Designing a minibinder for an Actinomadura DUF5753 domain-containing protein

Target sequence: MGEMRGLGDRAERYVLKWRTRLGKETTTQHLDLLVAALLPGEWRFVKFYRSDVHPMPMPLLWISGAEDIGLVVTVLATPGGTWGYYEAQRGRHGYLFPCGNAAQAGMQIDRLLRDRINQRRPPIY

Starting binder, 92 residues: QKKKLKKLKKKFLKLAKKAIKKLKKKLKKKAPDDDEDYDDPFYEPVSDLIQQAYKEAKKAGIDPDDVYNMAKFFVYIFYYMYEFLLKKIKAQ

Predicted starting complex, target first:
């Protein structure tokens, strides 16, 4: 388990890295679905996609709101041929929610951002 | 207005230089044995630049739309530098 997992984990990480780099169309589609799911909120969006400013390497989505609180979201390949929304700043430690259900992902991200805004106000001591 | 924007450009340049330095360190260091940076090292420094640039522009009273346009420009520059650095490493 340990040795097999160690070698398998390295190979899987390389595959996930290359799937992500090669899947920019897929990742931008998932980010746009997330934008649509978040539109009812009072968020601002800035898309750092490739289409008009060549060459942007990786799709990024800046979501911002009140209290100067914001989140940079990207989409990374996950095991099993799937994708996930990540806080780009934290890399693989920034997992937020799986792609495939943008409504649920939007709810989770909306809650995360609202929690951060509430924490920006004076903390409870 | 013009003076505030000029000062902000200088701050953005300083922030961009820091982000480039961080990116170069990540590319030269090679991914450590931990799993934290096995994806592209571009994501963290660019994300930091976007958020820091926004905070500085808000402090200066600059219109958020101007901040977003400047952030897009600097993200473009970092992507170009990242591709250049990556090609240079692969050529060796």
């Amino acid at each position: 388990m340990g040795e097999m997992r160690g070698l398998g984990d390295r190979a899987e990480r390389y595959v996930l890295k290359w799937r992500t780099r090669l899947g920019k169309e897929t990742t931008t589609q998932h980010l746009d679905l997330l934008v649509a799911a978040l539109l009812p909120g009072e968020w601002r969006f800035v898309k750092f996609y490739r289409s008009d400013v060549h060459p942007m390497p990786m799709p990024l989505l800046w979501i911002s709101g009140a209290e100067d609180i914001g989140l940079v979201v990207t989409v990374l390949a996950t095991p099993g041929g799937t994708w996930g929304y990540y806080e780009a700043q934290r890399g693989r430690h920034g997992y937020l929610f799986p792609c495939g259900n943008a409504a649920q992902a939007g709810m989770q991200i909306d809650r995360l951002l609202r929690d951060r805004i509430n924490q920006r106000r004076p903390p409870i001591y | 207005q013009k003076k505030k924007l000029k000062k902000l450009k200088k701050k953005f340049l300083k922030l961009a230089k820091k982000a480039i330095k961080k990116l170069k360190k990540k590319l030269k260091k090679k991914a450590p044995d931990d799993d934290e940076d096995y994806d592209d090292p571009f994501y963290e420094p660019v994300s930091d630049l976007i958020q820091q640039a926004y905070k500085e522009a808000k402090k200066a009273g600059i219109d958020p739309d101007d901040v977003y346009n400047m952030a897009k420009f600097f993200v473009y520059i970092f992507y170009y530098m990242y591709e250049f650095l990556l090609k240079k490493i692969k050529a060796q």

The target site includes a strand surface bearing Val46, Phe48, Trp62 and Val72, a loop running from His54 to Leu60, and arginine-rich helices nearby. All structures here are computed, and each change in binding is a model's judgment of the predicted interface, not a measurement.

Mutations are always in the binder. Each mutant is compared with the baseline, the best design so far. This begins as the starting binder, which the model cannot place reliably on the target, so its contacts are unknown.

Q: Mutant 1 combines p.Pro64Tyr, p.Tyr76Phe and p.Tyr82Trp in helix 3. How does it fare?

A: It is predicted to bind worse. All three new side chains are aromatic, but placement stays uncertain, and their effects cannot be separated.

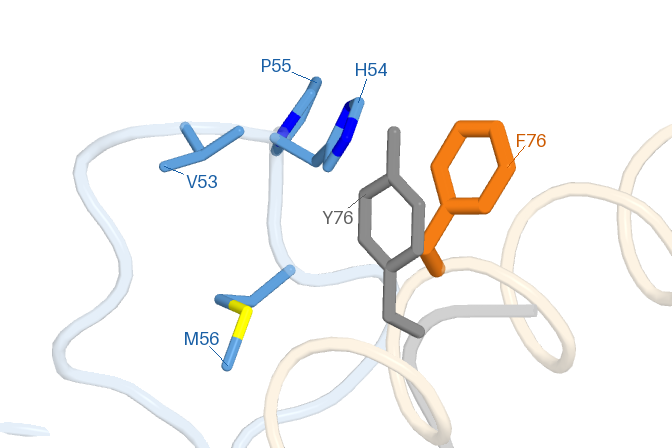
The p.Tyr76Phe site with target His54, Pro55 and Met56; close-ups show old side chains in gray, new ones in orange and target residues in blue. Dashes in these pictures mark polar contacts in a single prediction; the text counts only contacts that most of the models share.

Q: What happens when p.Tyr43Trp enlarges an aromatic ring in helix 2?

A: Predicted binding is weaker. The larger ring may be harder to accommodate, though there is no dependable binding geometry to check.

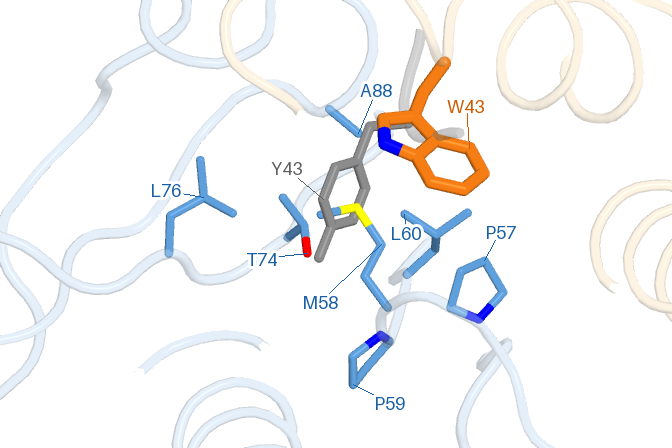
The p.Tyr43Trp site with target Met58, Leu60, Thr74, Leu76 and Ala88.

Q: Mutant 3 pairs p.Glu36Asp in the loop before helix 2 with p.Glu44Leu and p.Ile50Glu in that helix. What is the result?

A: It comes out behind in the prediction, again without a settled position. Putting a charge in place of hydrophobic Ile50 is one possible cause.

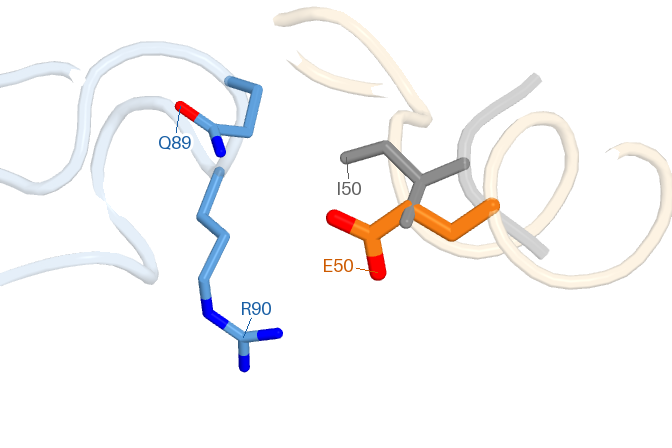
The p.Ile50Glu site with target Gln89 and Arg90, the old binder overlaid on the new pose.

Q: What follows from p.Asp48Tyr in helix 2 plus p.Tyr79His and p.Glu83Asp in helix 3?

A: The set is expected to reduce affinity. It removes a charge, shrinks a ring and shortens an acid, but no trustworthy contacts show which matters.

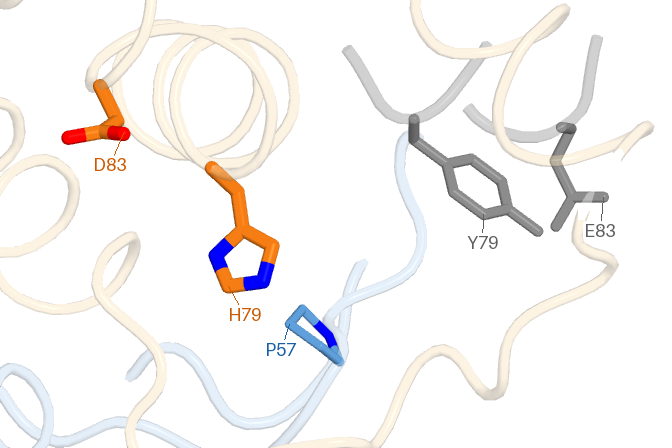
The p.Tyr79His and p.Glu83Asp sites with target Pro57, the old binder overlaid on the new pose.

Q: How does p.Tyr68Asp, which trades a ring for a short acid in helix 3, affect binding?

A: This mutant is expected to be a weaker binder. Charge may be unwelcome here, although the docking remains too uncertain to tell.

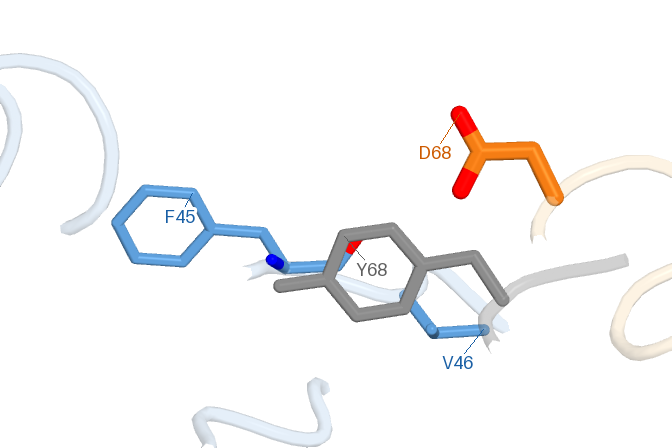
The p.Tyr68Asp site with target Phe45 and Val46, the old binder overlaid on the new pose.

Q: In helix 2, p.Tyr54Gln replaces a ring with a flexible amide. Better or worse?

A: It is predicted to bind worse. Glutamine offers less flat packing surface, a tentative explanation while the binder's position is unresolved.

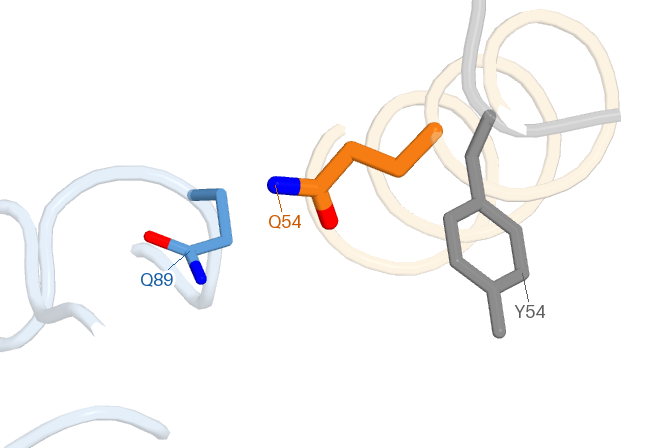
The p.Tyr54Gln site with target Gln89, the old binder overlaid on the new pose.

Q: What does p.Ser47Asn, a somewhat larger polar residue in helix 2, do?

A: Predicted binding weakens. No reliable contacts emerge to explain why.

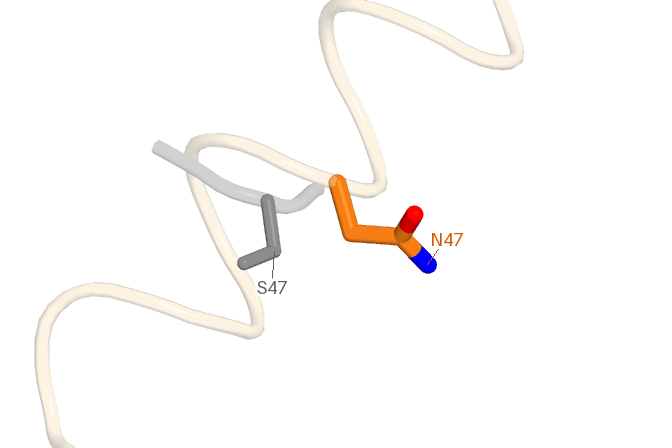
The p.Ser47Asn site, the old binder overlaid on the new pose, with no target residue near enough to draw.

Q: Mutant 8 adds positive charge to the loop through p.Tyr38Arg. How does it compare?

A: It falls behind in the prediction. Repulsion from the target's arginines is conceivable, but the placement is doubtful.

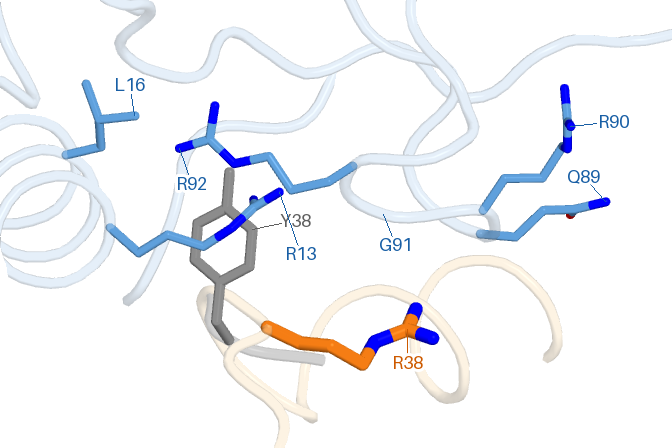
The p.Tyr38Arg site with target Arg13, Leu16 and Arg92.

Q: What is the effect of adding a hydroxyl in helix 3 with p.Ala71Ser?

A: The mutation is expected to lower affinity. Serine is more polar and less helix-friendly than alanine; either could matter, and the complex remains poorly defined.

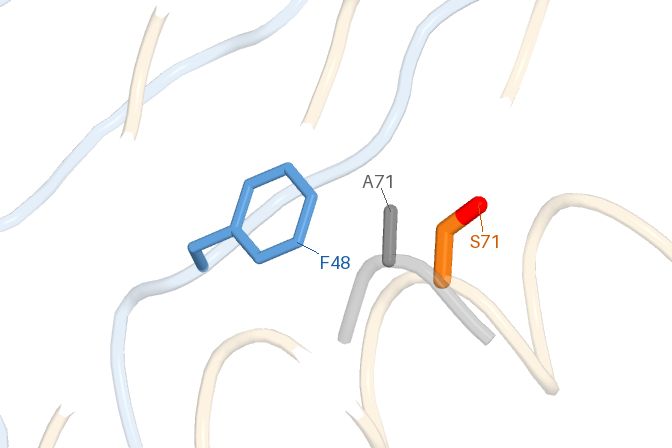
The p.Ala71Ser site with target Phe48.

Q: Mutant 10 carries p.Pro64Phe alone, near the start of helix 3. How does it fare?

A: It is predicted to bind far better and becomes the baseline. The binder now has a well-defined position, with Phe64 resting against target Val46. The ring probably supplies a hydrophobic anchor that proline cannot. Mutant 1 had the similar tyrosine here, so its hydroxyl or the accompanying mutations may have cancelled any benefit.

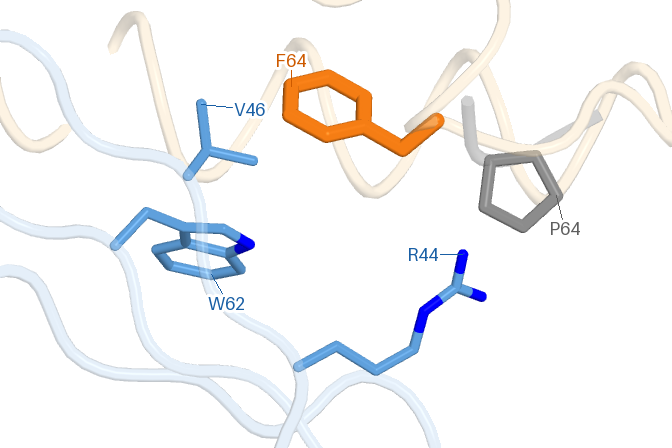
The p.Pro64Phe site with target Arg44, Val46 and Trp62.

Q: In the new baseline, binder Ile50 nestles against target Phe48, Trp62 and Val72. What does p.Ile50Phe do?

A: Predicted binding is far weaker, and the model can no longer place the binder with confidence. A rigid ring probably overfills the space that suits isoleucine. Together with the glutamate in mutant 3, this suggests that both size and hydrophobicity count here.

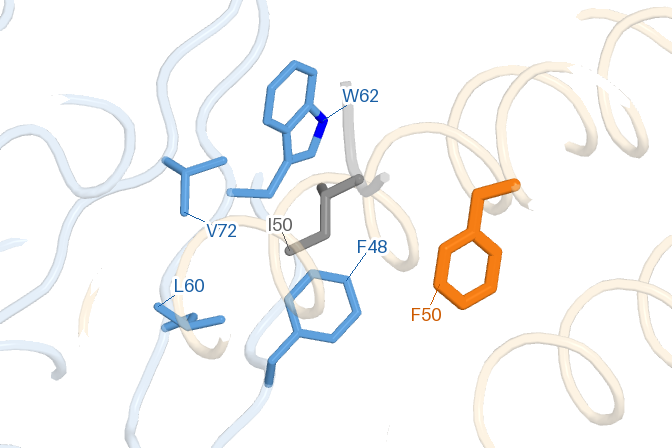
The p.Ile50Phe site with target Phe48, Leu60, Trp62 and Val72, the mutant overlaid on the baseline pose.

Q: Mutant 12 makes p.Lys25Arg, p.Glu36Asp and p.Tyr54Arg. Lys25, in helix 1, has no lasting target contact, Glu36 forms a salt bridge with target Arg10, and Tyr54 lies against target Trp62, Ser64 and Asp68. What results?

A: It is expected to be a much weaker binder. Arg25 stays out of the interface, and Asp36 loses the bridge, only grazing target Lys17. Arg54 still meets target Trp62 and gains a salt bridge to target Asp68. That pairing may be poor compensation for an aromatic ring, though no mutation is tested alone here.

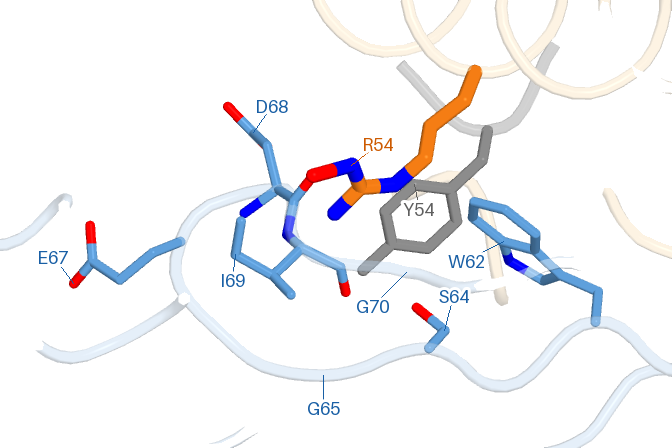
The p.Tyr54Arg site with target Trp62, Ser64 and Asp68.

Q: Mutant 13 alters helix 2 with p.Gln51Val, p.Tyr54Met and p.Lys55Val. Gln51 and Tyr54 both contact target Trp62, while Lys55 touches target Asp68. What happens?

A: The mutant comes out far behind in the prediction and loses its defined position. The replacements are hydrophobic, but may fit poorly around target Trp62, and valines also tend to destabilize helices.

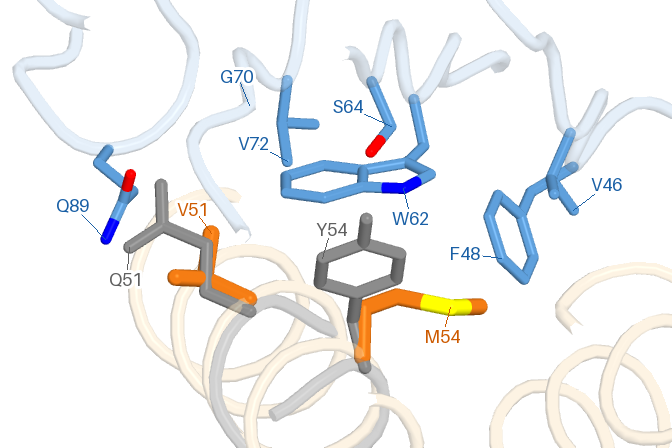
The p.Tyr54Met and p.Gln51Val sites with target Trp62, Ser64 and Val72.

Q: Mutant 14 combines p.Asp37Asn, p.Tyr43Ile and p.Tyr54Gln. Asp37 skims target Arg13, Tyr14 and Lys17; Tyr43 covers target Met58, Leu60, Thr74, Leu76 and Ala88; Tyr54 sits on target Trp62. How does it compare?

A: It is predicted to bind much worse. Asn37 hydrogen-bonds to the backbone of target Arg92, and Gln54 to target Trp62, Ser64 and the Ile69 backbone. Ile43, however, reaches only target Met58 and Ala88. Elsewhere the loop gains contacts, while binder Ser47 and Tyr82 lose hydrogen bonds and Gln51 leaves target Trp62. Lost aromatic packing plausibly outweighs the new polar contacts.

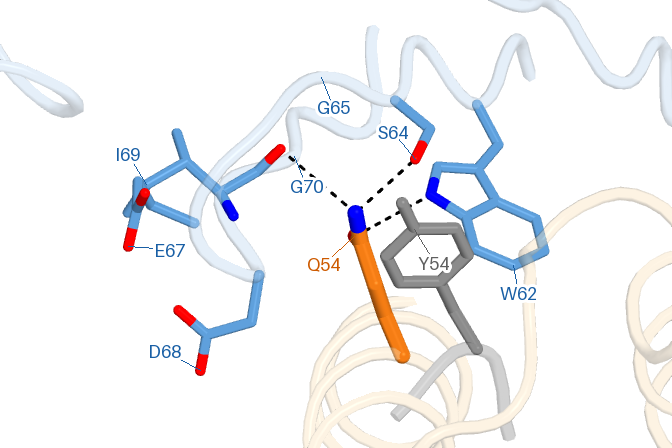
The p.Tyr54Gln site with target Trp62, Ser64, Asp68 and Ile69.

Q: What about p.Asp39Asn, p.Glu44Gln and p.Val46Ala? Asp39 brushes target His93, Glu44 brushes target Ala88 and Gln89, and binder Val46 presses on target Leu60.

A: Together they are expected to reduce affinity sharply. Asn39 meets target Gly91 and hydrogen-bonds to the Arg92 backbone, and Gln44 leans on target Gln89. Ala46 scarcely reaches target Leu60, and binder Ser47 loses its hydrogen bond to the target Gln89 backbone. Thinner packing, or less negative charge facing a basic target, could be responsible.

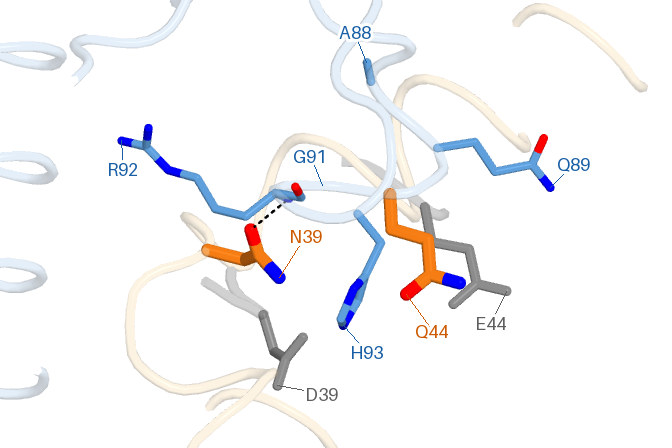
The p.Asp39Asn and p.Glu44Gln sites with target Gln89, Gly91, Arg92 and His93.

Q: Mutant 16 brings p.Asp37Ala, p.Tyr79Pro and p.Glu83Lys. Asp37 lightly touches the target around Arg13, Tyr79 rests on target Pro57 and Met58, and Glu83 has no regular partner. What is the outcome?

A: Predicted binding is much weaker, with no reliable placement. Proline is the likeliest cause, since it removes the ring and can break helix 3, but the charge changes may contribute.

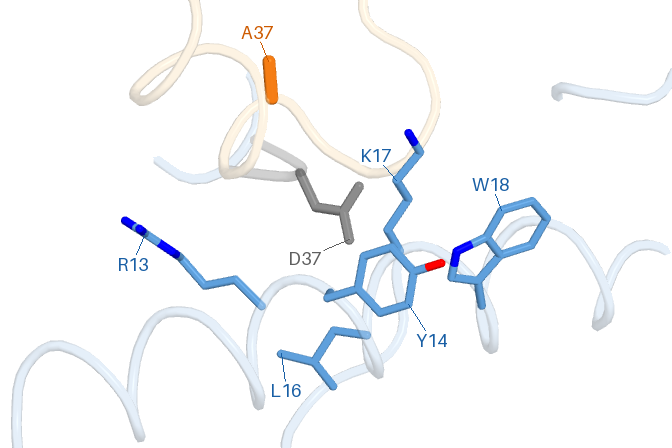
The p.Asp37Ala site with target Arg13, Tyr14 and Lys17, the mutant overlaid on the baseline pose.

Q: How do p.Glu36Ala, p.Glu44Leu and p.Lys58Glu fare? Glu36 pairs with target Arg10, Glu44 lies at the edge of target Ala88 and Gln89, and Lys58 just reaches target Glu67 and Asp68.

A: The mutant lands far behind in the prediction, and its position becomes uncertain. Alanine cannot form the salt bridge, and Glu58 may be repelled by the neighboring target acids. Neither effect is isolated.

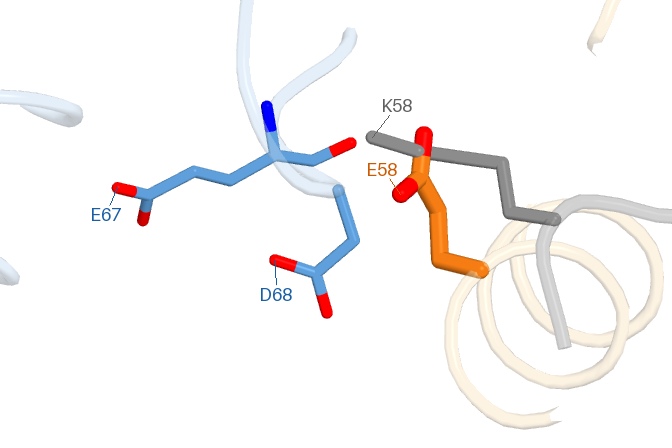
The p.Lys58Glu site with target Glu67 and Asp68.

Q: Mutant 18 joins p.Asp35Lys, p.Glu36Asp and p.Tyr68Ala. Asp35 makes no consistent target contact, Glu36 bridges to target Arg10, and Tyr68 lies on target Val46. What happens?

A: It is expected to be a stronger binder and becomes the baseline. Lys35 and Asp36 hold no stable target contact, so the Arg10 bridge appears dispensable. Ala68 still touches target Val46. A small nonpolar residue may let helix 3 settle better, without the charge tried in mutant 5, but the contacts do not establish which mutation helps.

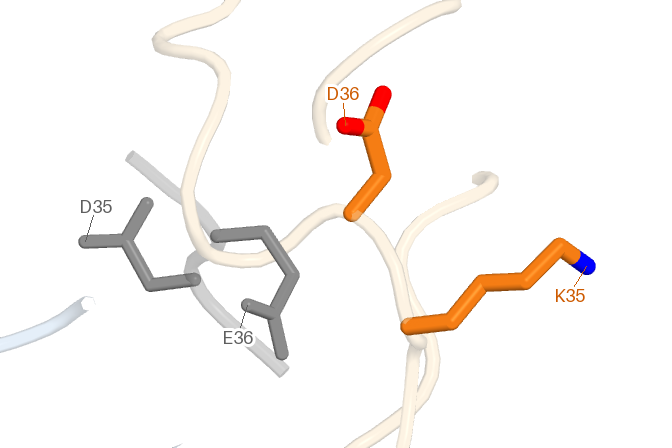
The p.Glu36Asp and p.Asp35Lys sites, the old binder overlaid on the new pose, with no target residue near enough to draw.

Mutant 18 is the best design overall, carrying p.Asp35Lys, p.Glu36Asp, p.Pro64Phe and p.Tyr68Ala. It is predicted to bind far better than the starting binder, with a confidently modelled interface.

Final sequence: QKKKLKKLKKKFLKLAKKAIKKLKKKLKKKAPDDKDDYDDPFYEPVSDLIQQAYKEAKKAGIDFDDVANMAKFFVYIFYYMYEFLLKKIKAQ

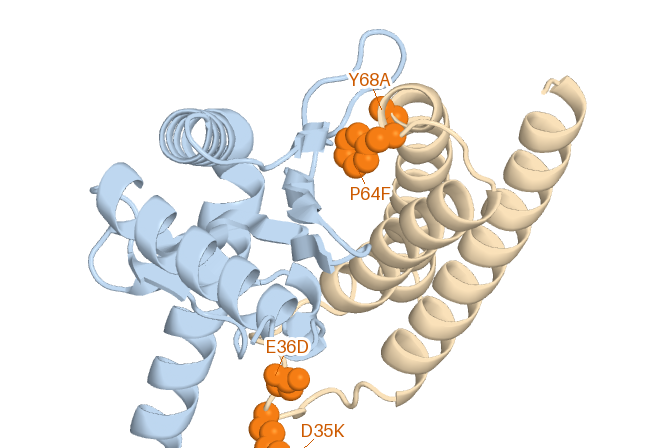
The final complex, with the target pale blue, the binder pale orange and side chains that differ from the start as orange spheres.

The predictions favor a broad hydrophobic face built from binder helices 2 and 3. The clearest preference is phenylalanine at 64, which in the final model contacts target Arg44, Val46 and Trp62. Position 50 suits a medium-sized aliphatic residue among target Phe48, Trp62 and Val72. Tyrosines are favored at 43, over target Met58 and Leu60, and at 54, against target Trp62. Binder Phe42, Val46, Tyr76 and Tyr79 add cover along the target's His54 to Leu60 loop, while Ala68 meets target Val46, and Ala71 and Val75 meet target Phe48.

Polar contacts complete the modelled interface. Binder Asp40 and Asp65 form salt bridges with target Arg21 and Arg44, respectively, and binder Ser47 and Asp48 hydrogen-bond to target Gln89.

The predictions argue against extra bulk at 43 or 50 and polar residues at 68 or 71. Less directly, since these come in combinations, they disfavor proline within helix 3 and an acid at 58. Above all, they favor keeping well-fitted hydrophobic packing over trading it for extra hydrogen bonds or salt bridges.